The target was a SnoaL-like domain-containing protein from Pseudomonadota.

Target sequence: MSDIEANKAVARRYMRAVEEGDVETIEALQHPDCQWWILGHGDMSRADFIASVKGGLLSAQKRTAEVIAITAEGDRVAVEVRGEMVFPDRVYRNDYHNLLIIRDGQIVSGKEYMDTRAVAEAFSAGESGQ

Starting minibinder sequence: KFSEEEKKEILEYARKHGAQKLLDFLIKLGLNPKNVPKVKEILKKYPPPPRVIFIIMYIVYNQ

Backbone model:
């Protein structure tokens, strides 16, 4: 019961750090061996995931990550997030579901699900050359 | 080495083109040869969705 609420609190803190671009907190909340899986990419190491967060900070003017709902059972935390990133020439919006495994106040693995068509429409003009 | 204008141009180019064309473009813009193997490995390992673009921008900023 309190463990579930503590796990939800970690997920909320993580999403706030994502919205704020607080890479230090994003790194601190991830276990050193944290592993990611991203729909449309596959597996992604902790180091590559953090690099992508840093890259997002460098390319976006503004970010929002609105937590819509959090559902948890044991160490599994599902977070529904409405995201927006503002770029100089376009706005990227998506709805995410992230499944986080949280143990001892740290994320030990994460899965990220989103609308891959929205990603392609916002970022992948190169589909014409594929 | 890359200016802010060049970094913005790189992001826009990545949004318009596939991974191989992006690498060719970065090489033309003077991507440090030490980083070419790293960029190639990332492009080979991941399809070009936003996170790949962001990883490449991180490399560009830290070359």
């Amino acid at each position: 019961m309190s463990d579930i609420e503590a796990n939800k609190a970690v997920a909320r803190r993580y999403m706030r750090a994502v919205e704020e671009g607080d890479v230090e907190t994003i790194e601190a909340l991830q276990h050193p061996d944290c592993q990611w899986w991203i729909l449309g990419h596959g597996d992604m190491s902790r180091a590559d995931f953090i690099a992508s967060v840093k890259g997002g900070l460098l390319s976006a003017q503004k970010r929002t990550a609105e937590v819509i709902a959090i559902t948890a059972e044991g160490d599994r935390v599902a977070v529904e997030v409405r995201g927006e990133m503002v770029f100089p020439d376009r706005v990227y919006r998506n709805d995410y579901h992230n499944l986080l495994i949280i143990r001892d106040g740290q994320i030990v693995s994460g899965k990220e699900y989103m609308d891959t068509r929205a990603v392609a429409e916002a970022f992948s003009a190169g589909e014409s050359g594929q | 080495k890359f200016s802010e204008e060049e970094k913005k141009e790189i992001l826009e180019y990545a949004r318009k083109h596939g991974a191989q064309k992006l690498l060719d473009f970065l090489i033309k813009l003077g991507l440090n040869p030490k980083n070419v193997p790293k960029v190639k490995e990332i492009l080979k390992k991941y399809p070009p969705p936003p996170r790949v673009i962001f990883i490449i921008m991180y490399i560009v900023y830290n070359q």

All structures and binding effects described here were predicted computationally rather than measured.

## Variant 1

The p.Pro49Tyr form of the binder was predicted to grip the target far more tightly than the starting design. With proline at this loop position, the binder could not be placed reliably. Tyrosine lay against target Gly40 and His41, suggesting that its broad ring helped seat the loop. This variant became the baseline.

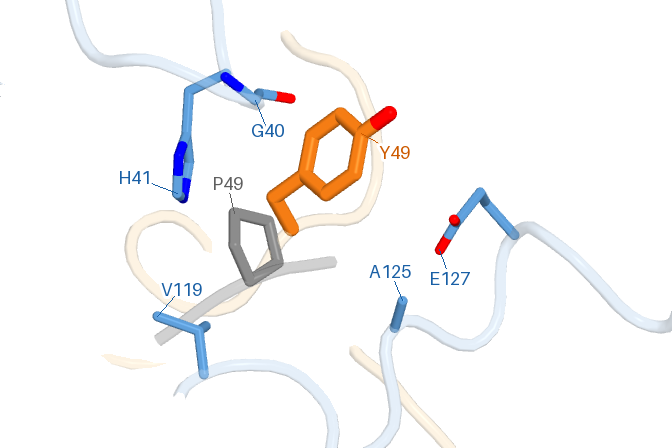
The p.Pro49Tyr change (old side chain gray, new orange) with target Gly40, His41, Val119, Ala125 and Glu127 (blue). Throughout, dashed lines are the polar contacts of just the one model drawn; a bond that most other predictions lack is treated as absent in the text.

## Variant 2

If tested, p.Tyr61Lys was expected to come out behind the baseline. In binder helix 4, Tyr61 had rested on target Leu58 and Ser59 and hydrogen-bonded to the latter. Lysine kept only the Leu58 contact, and binder Lys8 left target Pro88. A flexible, charged chain probably covered this patch less well than a ring. The change was not kept.

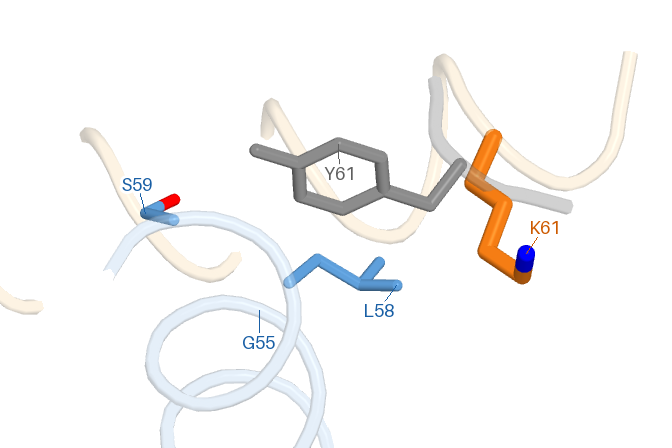
The p.Tyr61Lys change beside target Gly55, Leu58 and Ser59.

## Variant 3

With p.Ile42His and p.Ile55Val, predicted affinity was lowered relative to the baseline. His42 in binder helix 3 hydrogen-bonded to target Asp48, which isoleucine had only grazed. In helix 4, the shorter Val55 retained target Ala51 and Ser52 but no longer reached Met44 or Asp48. Binder Arg51 also lost its backbone hydrogen bond to target His41. These losses may have outweighed the new bond, and neither change was retained.

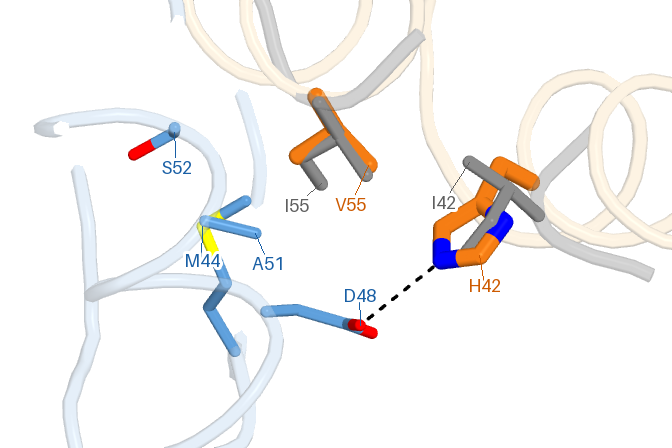
The p.Ile42His and p.Ile55Val changes with target Met44, Asp48, Ala51 and Ser52.

## Variant 4

Modelling p.Phe54Val suggested much poorer binding. Phe54 in binder helix 4 had contacted target Ser52, Gly55, Gly56, Phe87 and Phe123, whereas valine yielded no dependable complex. Glycines leave room for a large ring, and valine was presumably too small to fill that space and reach the target's aromatic residues. The baseline stood.

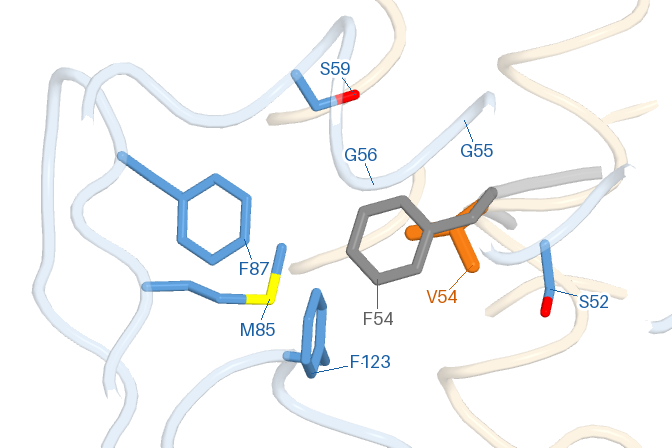
The p.Phe54Val change among target Gly55, Gly56, Phe87 and Phe123.

## Variant 5

Grafting p.Arg15Asp and p.Tyr46Asn onto the baseline greatly loosened its predicted grip. Arg15 in binder helix 1 had formed a salt bridge with target Asp89, while the binder's loop residue Tyr46 had contacted target Met44 and hydrogen-bonded to Asp48. The variant could not be positioned with confidence. Charge reversal and loss of the ring could each have contributed, and both changes were dropped.

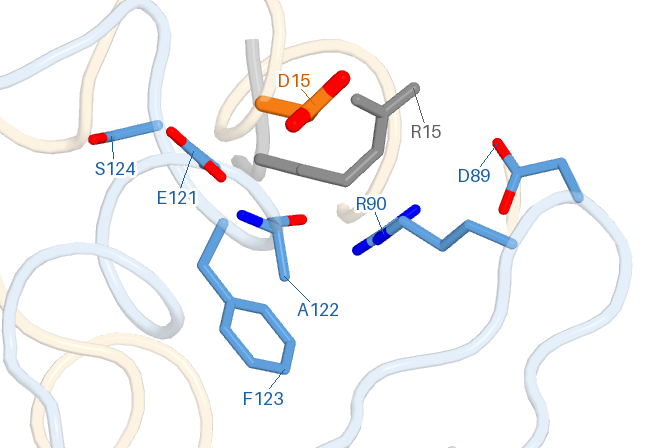
The p.Arg15Asp change near target Asp89, Arg90, Ala122 and Phe123.

## Variant 6

When the binder carried p.Leu11Thr and p.Tyr46Trp, its computed affinity fell sharply. In binder helix 1, Thr11 kept leucine's contact with target Ser59 but lost Phe87, which binder Arg15 now touched. Trp46 still met target Met44 and Asp48 and added His41, but hydrogen-bonded to the backbone of Asp43 instead of to Asp48. Lost hydrophobic packing or the exchanged bond may have been responsible. The pair was set aside.

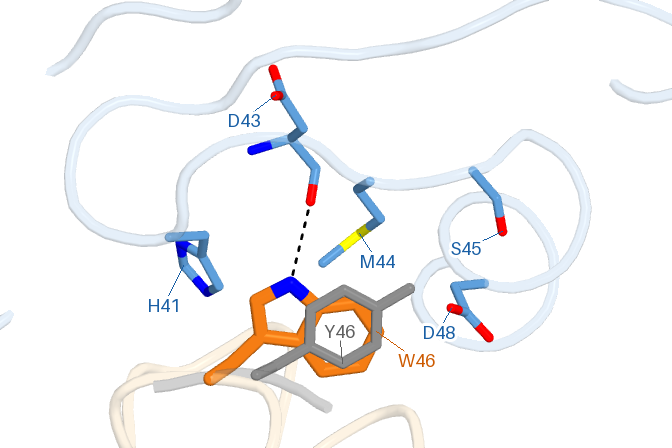
The p.Tyr46Trp change with target His41, Asp43, Met44 and Asp48.

## Variant 7

The form bearing p.Arg51Gly and p.Ile55Pro was predicted to hold the target far less tightly. Binder Arg51 had lain against target Ile38, His41, Met44, Phe49 and Ser52 and formed a salt bridge with Glu112, while binder Ile55 covered an overlapping patch. No reliable binding arrangement remained. Besides removing these side chains, glycine and proline may have destabilized helix 4. Neither was kept.

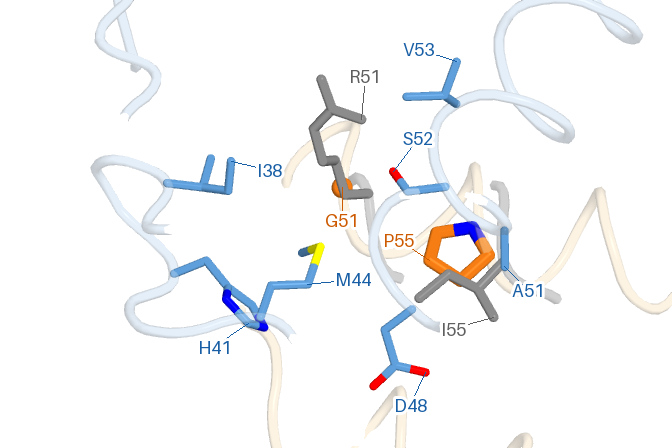
The p.Arg51Gly and p.Ile55Pro changes with target Ile38, His41, Met44, Asp48 and Ser52.

## Variant 8

In a test, p.Leu11Asn with p.Tyr46Lys would be expected to trail the baseline. Binder Asn11 hydrogen-bonded to the backbone of target Ser59 but lost Phe87. Binder Lys46 gave up target Met44 and Asp48 and merely brushed Gly40 and His41. Among other shifts, binder Lys38 formed a salt bridge with target Asp48, perhaps compensating in part. The baseline was unchanged.

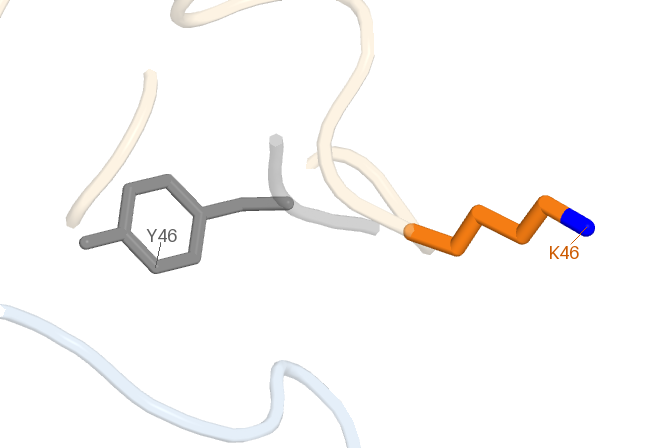
The p.Tyr46Lys change, with the old binder superimposed on the new pose.

## Variant 9

For p.Met57Ser, modelled affinity was greatly lowered relative to the baseline. Met57 in binder helix 4 had only skimmed target Gly55 and Ser59, and serine still grazed Ser59, so the contacts did not explain the size of the loss. Methionine may have supported the binder's own fold, as it favors helices more than serine does. The change was discarded.

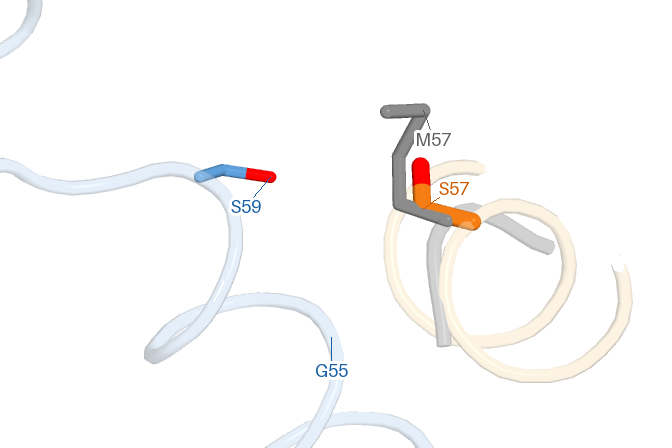
The p.Met57Ser change beside target Gly55 and Ser59.

## Variant 10

Calculations on p.Arg51Gly with p.Tyr61Leu suggested poorer binding. Binder Gly51 lost arginine's packing and polar bonds, retaining only a marginal contact with target His41. Binder Leu61 kept target Leu58 but lost Ser59, having no hydroxyl for a hydrogen bond. A new bond from binder Lys7 to the backbone of target Leu58 apparently did not make up the difference, and the baseline stood.

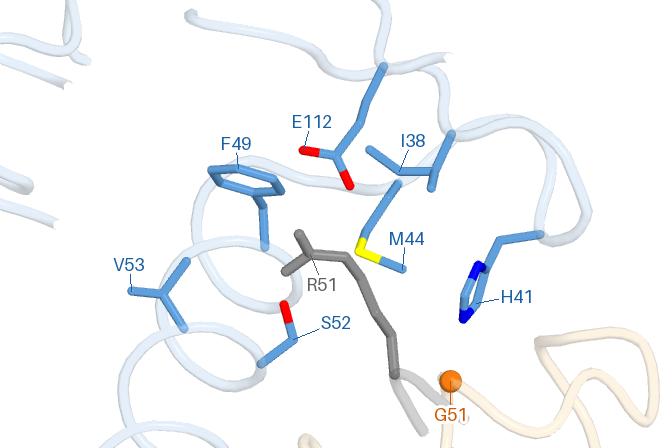
The p.Arg51Gly change with target Ile38, His41, Met44, Ser52 and Glu112.

## Variant 11

Introducing p.Arg51Glu and p.Tyr61Phe severely weakened the baseline's predicted grip. Binder Glu51 still touched target Ile38 and Met44 but placed a negative charge near Glu112, probably turning attraction into repulsion. Binder Phe61 stayed on target Leu58 without tyrosine's hydrogen bond to Ser59. The two effects could not be separated, and neither change was adopted.

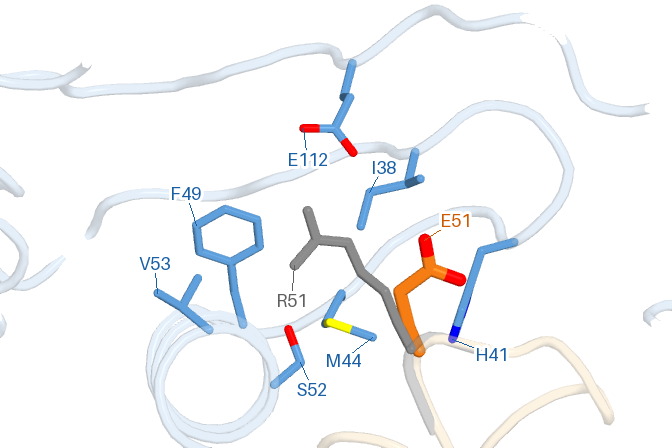
The p.Arg51Glu change with target Ile38, His41, Met44 and Glu112.

## Variant 12

With p.Ile55Phe and p.Met57Val in the binder, affinity was expected to fall steeply. Binder Ile55 had fitted against target Met44, Asp48, Ala51 and Ser52, but the variant gave no trustworthy complex for comparison. Phenylalanine may have crowded that patch, or the β-branched valine may have disturbed helix 4. Both were left out.

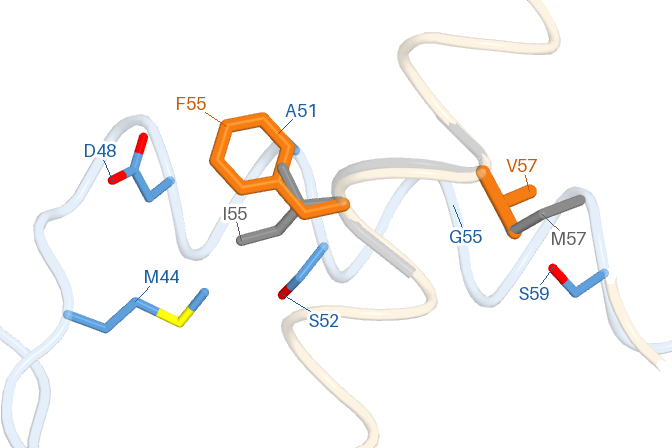
The p.Ile55Phe and p.Met57Val changes with target Met44, Asp48, Ala51, Ser52, Gly55 and Ser59.

## Variant 13

The form carrying p.Glu12Leu and p.Pro48Asp was predicted to grip the target more tightly. In binder helix 1, Glu12 had sat near the like-charged target Asp89. Leucine packed against that residue instead, plausibly relieving repulsion. In the binder loop, aspartate lightly touched target Gly40 and His41, whereas proline had made no consistent contact.

Binder Tyr46 also gained target His41, and binder Tyr49 exchanged target Gly40 for Met44 and a hydrogen bond to Ser52. Binder Arg15 and Arg51 lost target Phe123 and Ile38, respectively. Neither change could be credited alone, and both joined p.Pro49Tyr in the baseline.

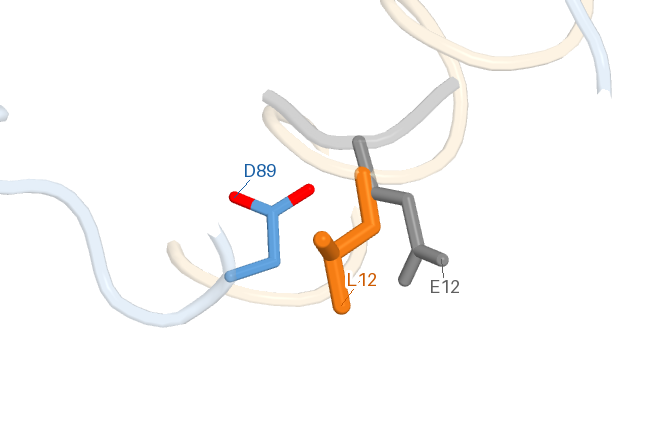
The p.Glu12Leu change beside target Asp89.

## Variant 14

If tested together, p.Arg15Asp and p.Tyr58Gln were expected to finish far behind the baseline. Binder Asp15 formed a salt bridge with target Arg90 but brought a like charge close to Asp89, arginine's former partner. In binder helix 4, Gln58 retained target Ala51 and Lys54 while losing the Leu58 contact and the hydrogen bond to Lys54. Either change could have been costly, and neither was kept.

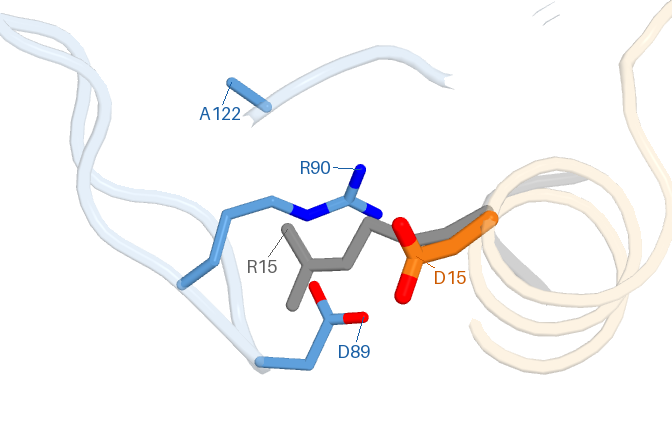
The p.Arg15Asp change with target Asp89, Arg90 and Ala122.

## Variant 15

With p.Arg51Glu alone, computed affinity was lowered relative to the baseline. Binder Arg51 had by now come to lie on target Val119 and Phe123. Glutamate preserved that packing but lost the salt bridge to target Glu112, which suggested that the positive charge itself mattered. Arginine was retained.

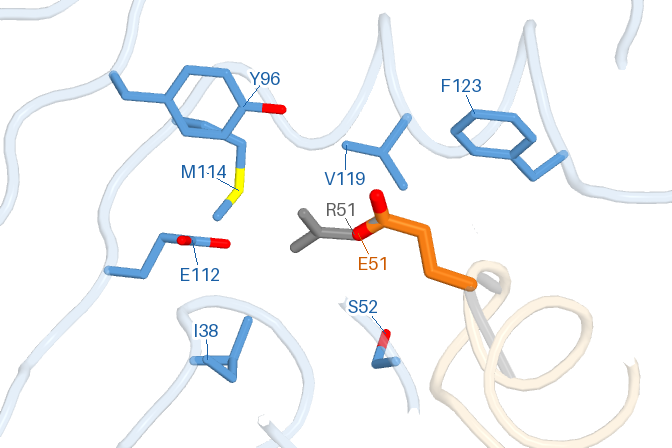
The p.Arg51Glu change with target Tyr96, Glu112, Met114, Val119 and Phe123.

## Variant 16

Modelling p.Tyr46Arg pointed to much poorer binding. Binder Tyr46 had covered target His41, Met44 and Asp48, hydrogen-bonding to the last, whereas arginine only grazed Gly40 and His41. Binder Tyr49 gained target Ile38 but lost Met44 and Ser52, and binder Lys38 replaced Lys45 in pairing with target Asp48. The Tyr46 ring therefore appeared to help position the surrounding loop. The change was not adopted.

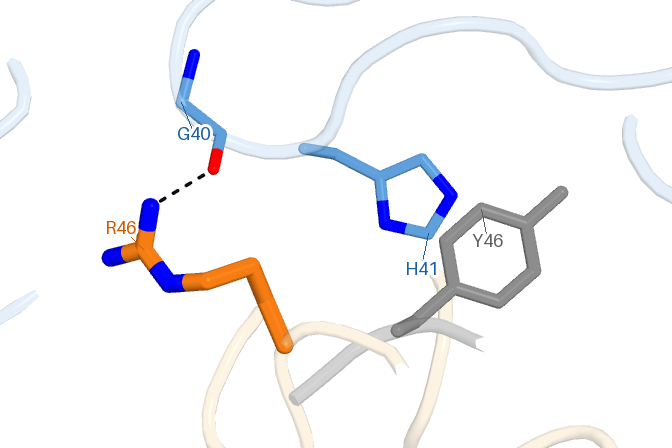
The p.Tyr46Arg change near target Gly40 and His41, with the old binder superimposed on the new pose.

## Final design and target preferences

Variant 13, carrying p.Glu12Leu, p.Pro48Asp and p.Pro49Tyr, ranked best overall. It had a confidently modelled interface and was predicted to bind far better than the starting design.

Final sequence: KFSEEEKKEILLYARKHGAQKLLDFLIKLGLNPKNVPKVKEILKKYPDYPRVIFIIMYIVYNQ

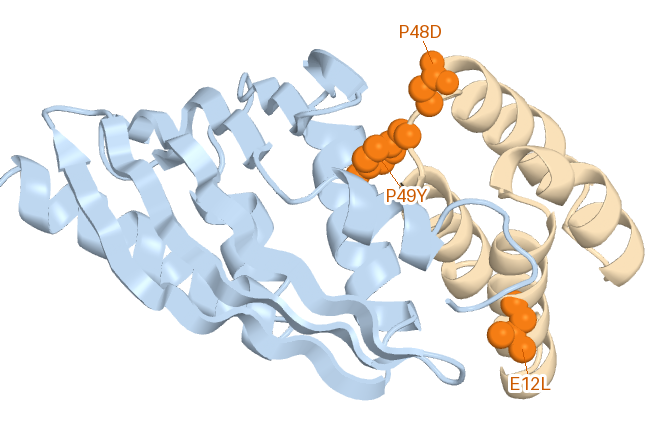
The final complex, with the target pale blue, the binder pale orange and side chains differing from the start as orange spheres.

The predictions favored an interface rich in aromatic side chains. In the binder loop, this meant Tyr46 and Tyr49 covering target His41 and Met44 and hydrogen-bonding to target Asp48 and Ser52, respectively. In binder helix 4, it meant Phe54 against target Gly55, Gly56, Phe87 and Phe123, a medium-sized hydrophobic residue at binder position 55, and binder Tyr58 and Tyr61 around target Leu58. Binder Met57 was preferred despite little direct contact.

Complementary charge was also favored, with binder Arg15 facing target Asp89 and binder Arg51 facing target Glu112. The predictions argued against acidic residues at binder positions 12, 15 and 51, against replacing the interface rings with small or charged side chains, and against glycine or proline at the helical positions 51 and 55. Support was most direct at binder positions 46, 49, 51, 54, 57 and 61, each of which was changed alone, while the other preferences rested on paired changes.